Designing a nanobody against phthalate dioxygenase reductase

The surface this nanobody covers is mostly loop, with short stretches of strand and helix, and it mixes acidic side chains with nonpolar patches. It belongs to phthalate dioxygenase reductase from Actinomycetes, and the sequence used may be just one domain of that protein. All structures and binding effects here are computed from modelled interfaces, not measured.

Target: MSSTKPETTGNGTGNKPFSVYLALSEKEYEVPADKSILKVLEEAGESVISSCQEGTCGTCETPVLSGTVDHRCRVLDDEEREANDTMMICVSRACGNRLELDM

Starting nanobody: QVQLVESGGRLVQTGGSLRLSCAASGDIDSIFQEGWFRQAPGKEREFVAAISWKYDRPYYADSVAGRFTISRDNAKNTVALQMNSLKPEDTAIYYCAARSSGYYLPYYHYWGQGTQVTVSS

Numbering runs sequentially along each chain, with no antibody scheme. Every edit is in the binder, whose three variable loops are CDR1, CDR2 and CDR3.

We begin with S52R/S101Y, replacing serines in CDR2 and CDR3. Neither has contacts we can assign, because the starting nanobody has no reliable modelled position on the target. Given these edits, predicted binding rises, and both are kept. R52 forms a salt bridge with target E61, and Y101 rests against target P63. The larger side chains probably supply reach that serine lacks, adding a charge pair and a ring-to-ring contact.

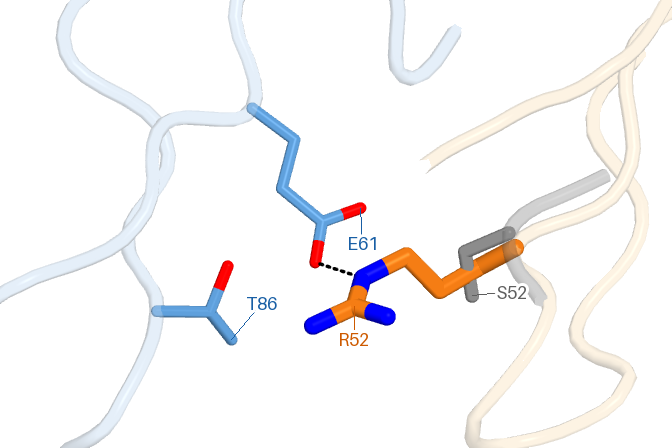
S52R beside target E61 and T86, with the old side chain in gray, the new one in orange and target residues in blue. The close-ups each come from a single predicted structure, whose polar contacts are dashed; some don't hold up in repeat predictions, and the text doesn't count them.

Q33M replaces a CDR1 glutamine that hydrogen bonds to target E61 and the backbone of target G58. Modelled engagement of the target strengthens, and M33 stays. The methionine gives up both bonds and simply lies against E61. Glutamate has a nonpolar stem beneath its charged tip, and covering it may be worth more here than the hydrogen bonds.

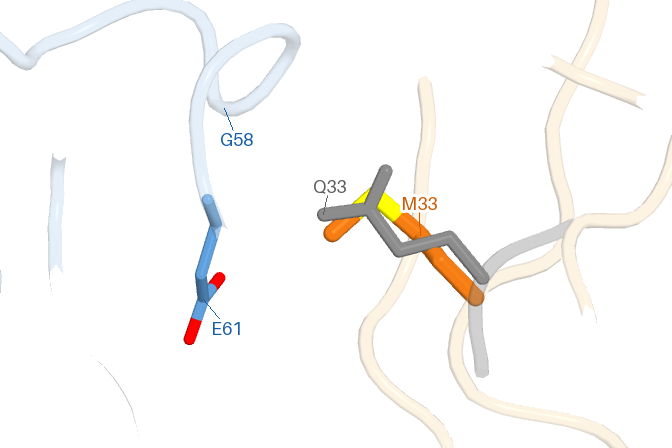
Q33M with target G58 and E61.

In R57N/G102D, the CDR2 arginine being replaced forms salt bridges with target D77 and E80, touches L76 and hydrogen bonds to the V75 backbone. Binder G102, in CDR3, bonds through its backbone to target D102. The pair is predicted to be highly detrimental and is dropped. No reliable pose remains. Removing a positive charge and adding a negative one probably both suit this acidic surface poorly.

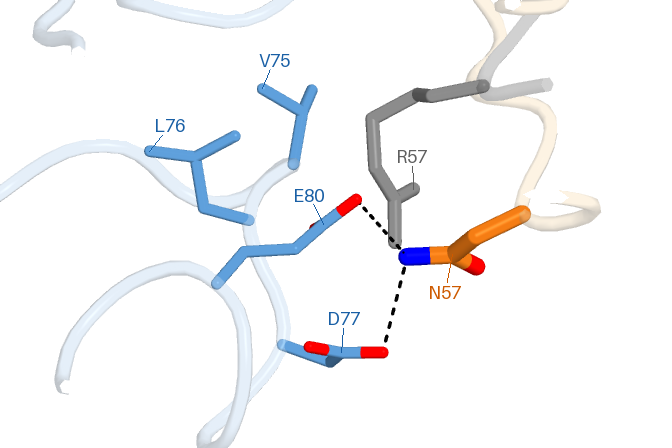
R57N with target V75, L76, D77 and E80.

Y55H/L105S changes a CDR2 tyrosine that leans on target E80 and hydrogen bonds to D85, along with a CDR3 leucine that grazes target S47. Our calculations indicate that the pair favors complex formation, so it carries forward. H55 only brushes E80, and S105 holds no lasting contact. The gain may be indirect, since binder R52 adds a salt bridge to target E80 and binder Y104 a hydrogen bond to target E46.

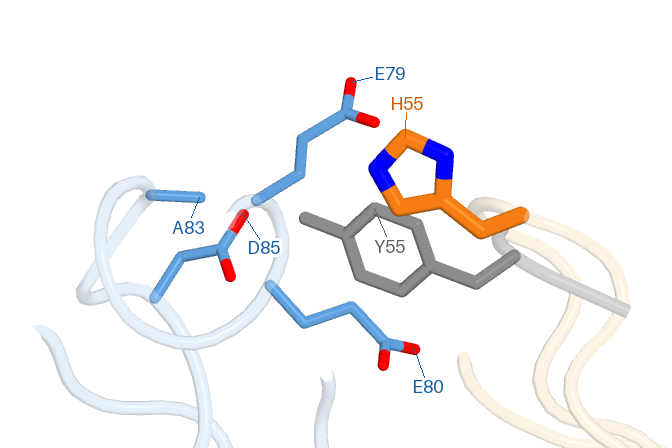
Y55H with target E79, E80, A83 and D85.

Next is Y59D/P106L. In CDR2, Y59 covers target C57, G58 and M88 and hydrogen bonds to E61, while P106 in CDR3 sits against target V48 and I49. Predicted binding drops sharply, and the pair is set aside. D59 finds backbone bonds to target G58 and T59 but loses M88 and E61. L106 touches target V48 and I89 and bonds to the S47 backbone. The salt bridges from binder R52 to target E80 and binder K54 to target D85 disappear, perhaps because an acid so near E61 unsettles CDR2.

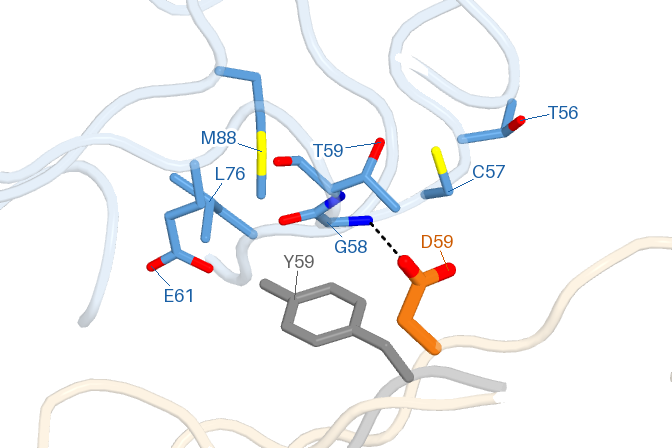
Y59D with target C57, G58, T59, E61 and M88.

H55N/Y101K alters the histidine that skims target E80 and the tyrosine on target P63. Modelled engagement weakens greatly, and neither edit is kept. The model no longer places the binder reliably. Lysine may be a poor substitute for a flat ring against proline, even on an acidic target, though H55N could also contribute.

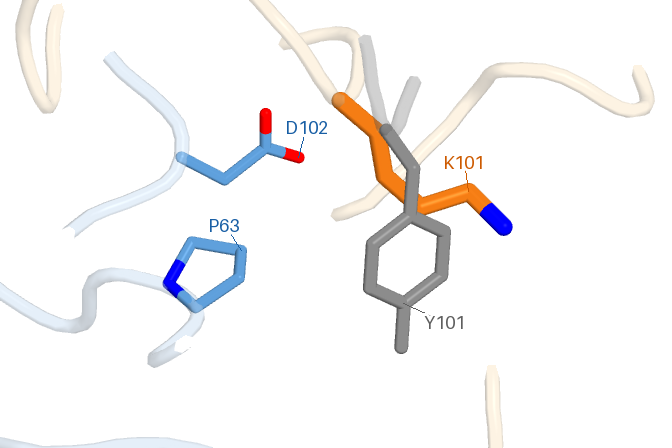
Y101K with target P63 and D102.

G102N/P106K changes the glycine bonded to target D102 and the proline against target V48 and I49. The pair is predicted to be roughly neutral, so the best design so far stands. Binder N102 preserves the backbone bond, suggesting that glycine is not essential. K106 forms a salt bridge with target E46 and touches M103, while binder Y104 loses its own bond to E46. Gains and losses may simply cancel.

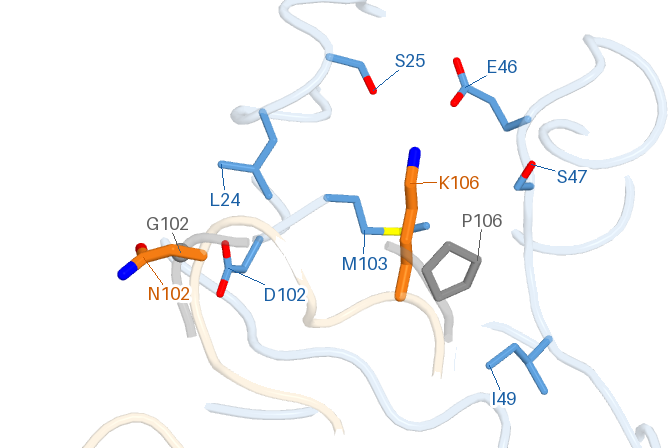
P106K and G102N with target E46, S47, I49, D102 and M103.

R52H/P106Y edits that proline again, together with the arginine bridging target E61 and E80. Our calculations indicate that this strongly disfavors the complex, and it is discarded. H52 hydrogen bonds to E61 but makes neither salt bridge, and Y106 lies on target S47 and M103, leaving V48 and I49. Histidine is shorter than arginine and mostly uncharged, which may explain part of the loss.

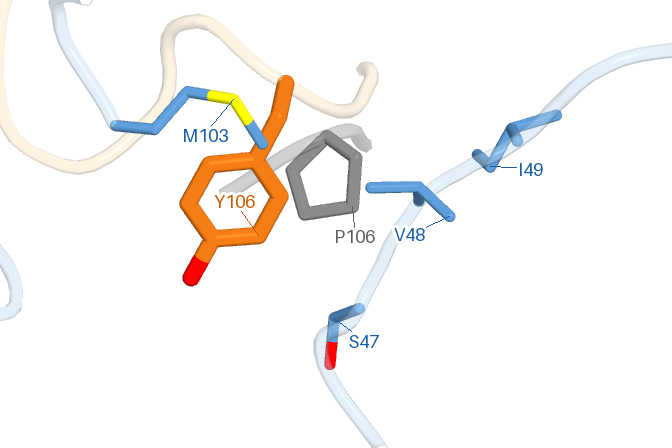
P106Y with target S47, V48, I49 and M103.

Y101T/Y107E replaces two CDR3 tyrosines, the first on target P63 and the second on target S47 and I49. Predicted binding falls steeply, so both tyrosines stay. T101 leaves P63 and just grazes target D102, while E107 retains only I49. Binder F32 also loses target T86. Threonine is probably too short to do the ring's job.

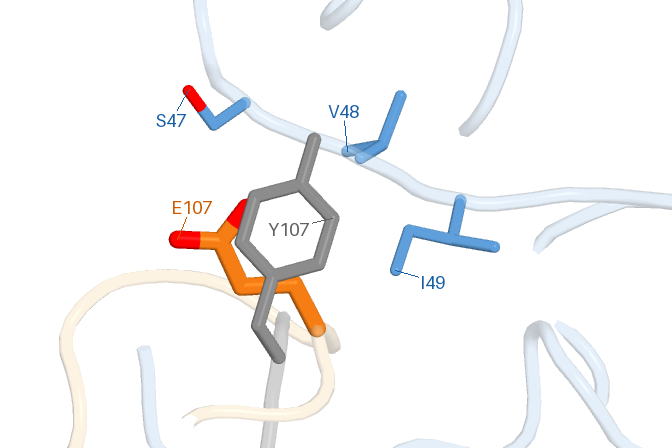
Y107E with target S47, V48 and I49.

With Y101S/Y104R, the tyrosine on target P63 changes alongside a CDR3 tyrosine that touches target S25 and hydrogen bonds to E46. Modelled engagement is much weaker, and the edits are dropped. There is no dependable pose to inspect. Losing two aromatic contacts may cost more than an arginine near E46 can repay.

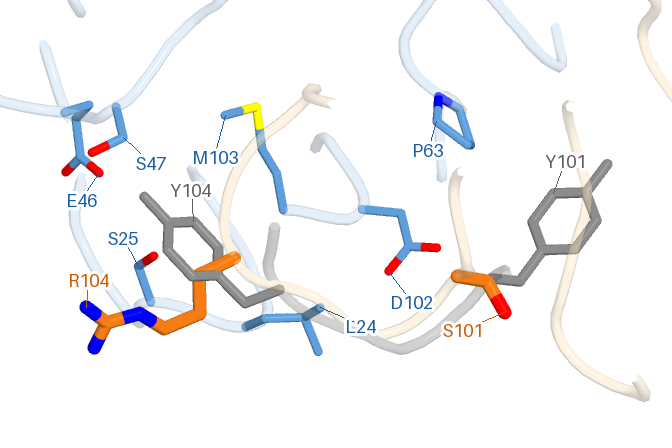
Y104R and Y101S with target S25, E46, P63 and D102.

M33Q/H55Y restores two starting residues, replacing the methionine on target E61 and the histidine at the edge of target E80. This is predicted to be detrimental, so M33 and H55 remain. The old hydrogen bonds to target G58, E61 and D85 return, but three other contacts go: binder F32 with target T86, R52 with target E80, and Y104 with target E46. A residue's own bonds seem to be an incomplete guide to its value.

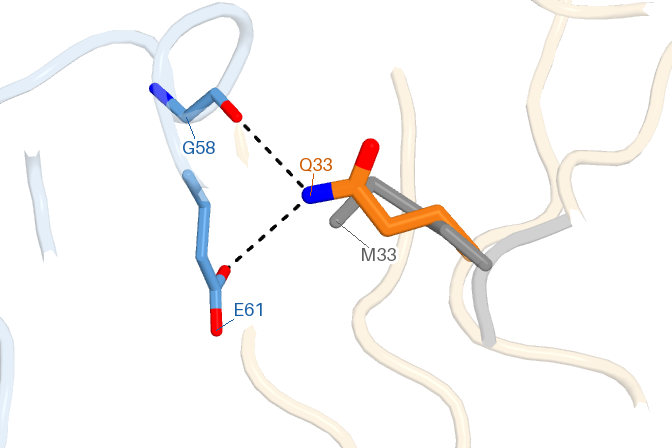
M33Q with target G58 and E61.

Y101F/G102I removes the hydroxyl from the ring on target P63 and adds a branched side chain where the binder backbone meets target D102. Our calculations strongly disfavor this complex, and the pair is rejected. No trustworthy pose emerges. Isoleucine may strain the loop in a way that asparagine does not, or the hydroxyl may matter, and this design cannot tell us which.

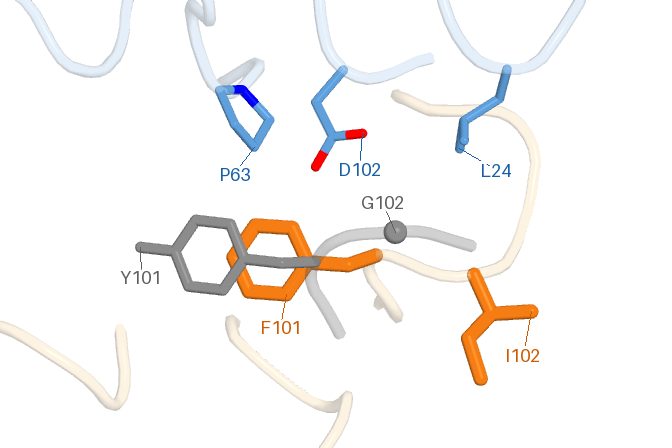
Y101F and G102I with target L24, P63 and D102.

H55M/R57T changes the histidine brushing target E80 and the arginine that pairs with E80, touches target L76 and bonds to the V75 backbone. Predicted binding drops heavily, and neither edit survives. The binder has no settled placement. Both replacements of R57 have ended this way, which points to a need for its length and charge, although each came with a second edit.

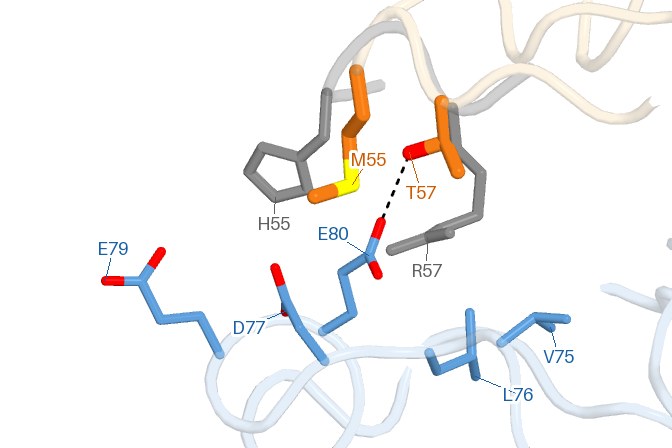
R57T and H55M with target V75, L76, D77 and E80.

P106L/Y107E swaps the proline on target V48 and I49 and the tyrosine on target S47 and I49. Modelled engagement strengthens, making this the best design so far. L106 nestles among target V48, C60, T62, I89 and M103 and makes a backbone-to-backbone hydrogen bond with S47, while E107 keeps I49. Leucine probably fills this largely nonpolar patch better, and it has the backbone NH that proline lacks. Both edits appeared earlier in losing pairs, which casts suspicion on their partners, Y59D and Y101T.

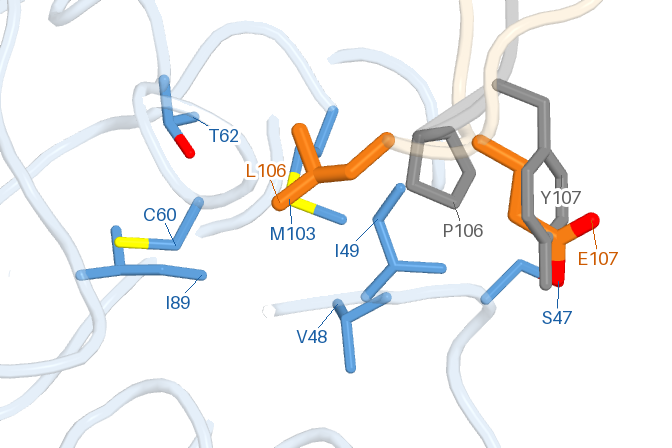
P106L and Y107E with target S47, V48, I49, C60, T62, I89 and M103.

R99Y replaces a CDR3 arginine that hydrogen bonds to the backbone of target E61. The edit is predicted to be very detrimental and is not kept. Y99 still bonds to that backbone, and binder S105 and E107 even gain contact with target S47, so the contacts do not explain the result. Losing positive charge near an acidic surface is one possibility.

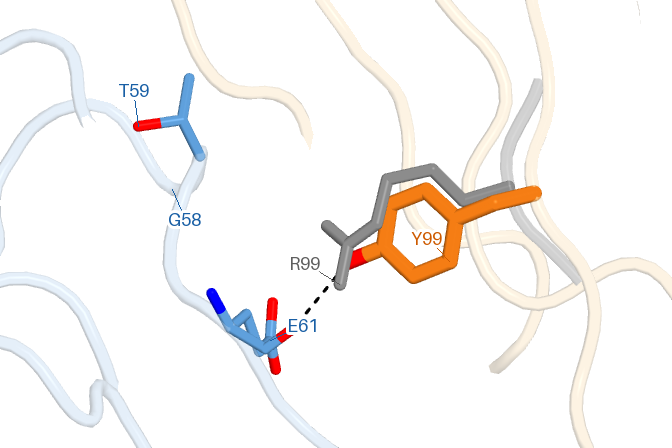
R99Y with target G58, T59 and E61.

Y101S, this time alone, changes the tyrosine resting on target P63. Our calculations indicate that it strongly disfavors complex formation, so Y101 stays. The serine leaves P63 and scarcely reaches target D102. Binder F32 loses target T86, and binder L106 loses target T62. This isolates the tyrosine's importance and suggests that it also helps seat other parts of the interface.

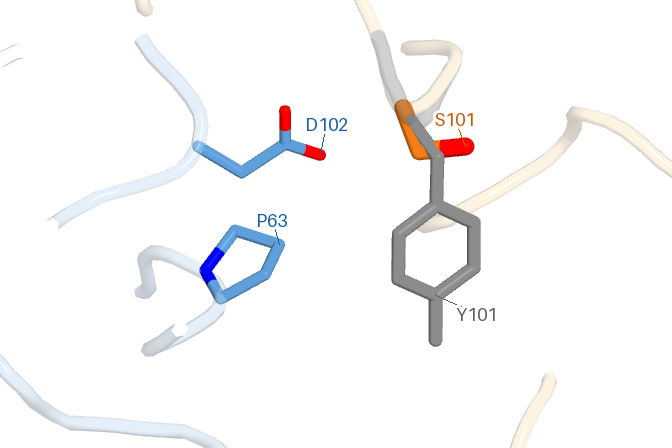
Y101S with target P63 and D102.

F32L/R99S changes a CDR1 phenylalanine spanning target E61, P63 and T86, plus the arginine bonded to the E61 backbone. Predicted binding falls a long way, and both edits are dropped. The model finds no convincing pose. Leucine may cover too little of this strand surface, but the earlier result at position 99 means that losing the arginine could be enough.

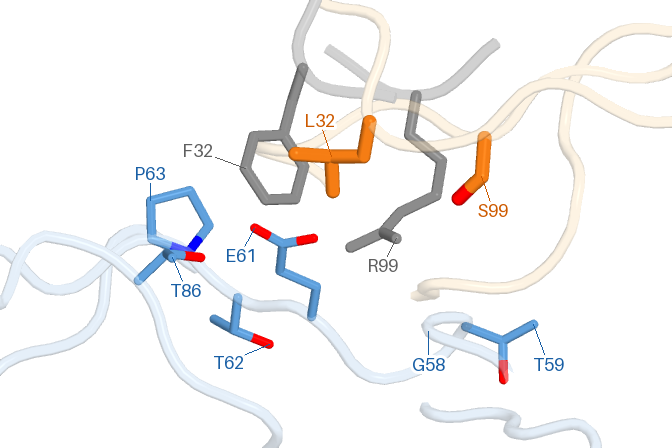
F32L and R99S with target T59, E61, P63 and T86.

S100T/H109N edits two CDR3 residues that have no persistent contact with the target. Modelled engagement strengthens, and the pair is kept. Neither new side chain makes a lasting contact either, but binder Y104 now touches target S47 and binder L106 reaches target I49. The edits may work by adjusting the shape of the loop.

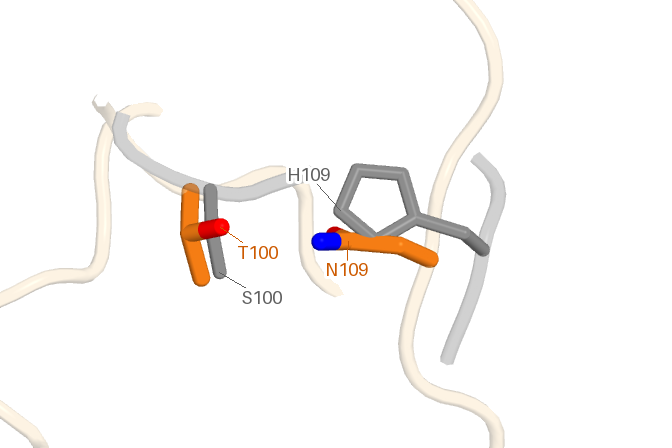
S100T and H109N, with no target residue close enough to be drawn.

That design is the best overall. It carries Q33M/S52R/Y55H/S100T/S101Y/L105S/P106L/Y107E/H109N, has a confidently modelled interface and is predicted to bind far better than the start.

Final nanobody: QVQLVESGGRLVQTGGSLRLSCAASGDIDSIFMEGWFRQAPGKEREFVAAIRWKHDRPYYADSVAGRFTISRDNAKNTVALQMNSLKPEDTAIYYCAARTYGYYSLEYNYWGQGTQVTVSS

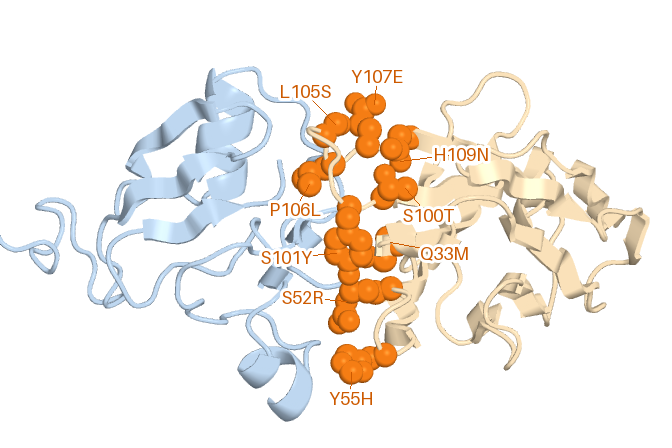
The final complex, with the target in pale blue, the binder in pale orange and side chains that differ from the start as orange spheres.

The predictions favor a binder that meets the target's acids with long, positive side chains. Binder R52 pairs with target E61 and E80, R57 with D77 and E80, and K54 with D85, while R99 bonds to the E61 backbone. Around these they favor broad rings and nonpolar contact: binder Y101 on target P63, F32 across E61, P63 and T86, M33 against E61, and Y59 over C57, G58 and M88. Binder F47, in the framework, adds contact with target C57 and T59.

In CDR3, the models favor leucine at 106, which fills the patch around target V48, I49, I89 and M103 and bonds to the S47 backbone. Binder position 102 needs to keep its backbone bond to target D102, as glycine and asparagine both do. The clearest things to avoid, each tested alone, are shrinking Y101 to serine and turning R99 into tyrosine. Paired edits also argue against replacing R52 or R57, or putting an acid at binder position 59 or 102, although the best design does accommodate one at 107, beside target I49.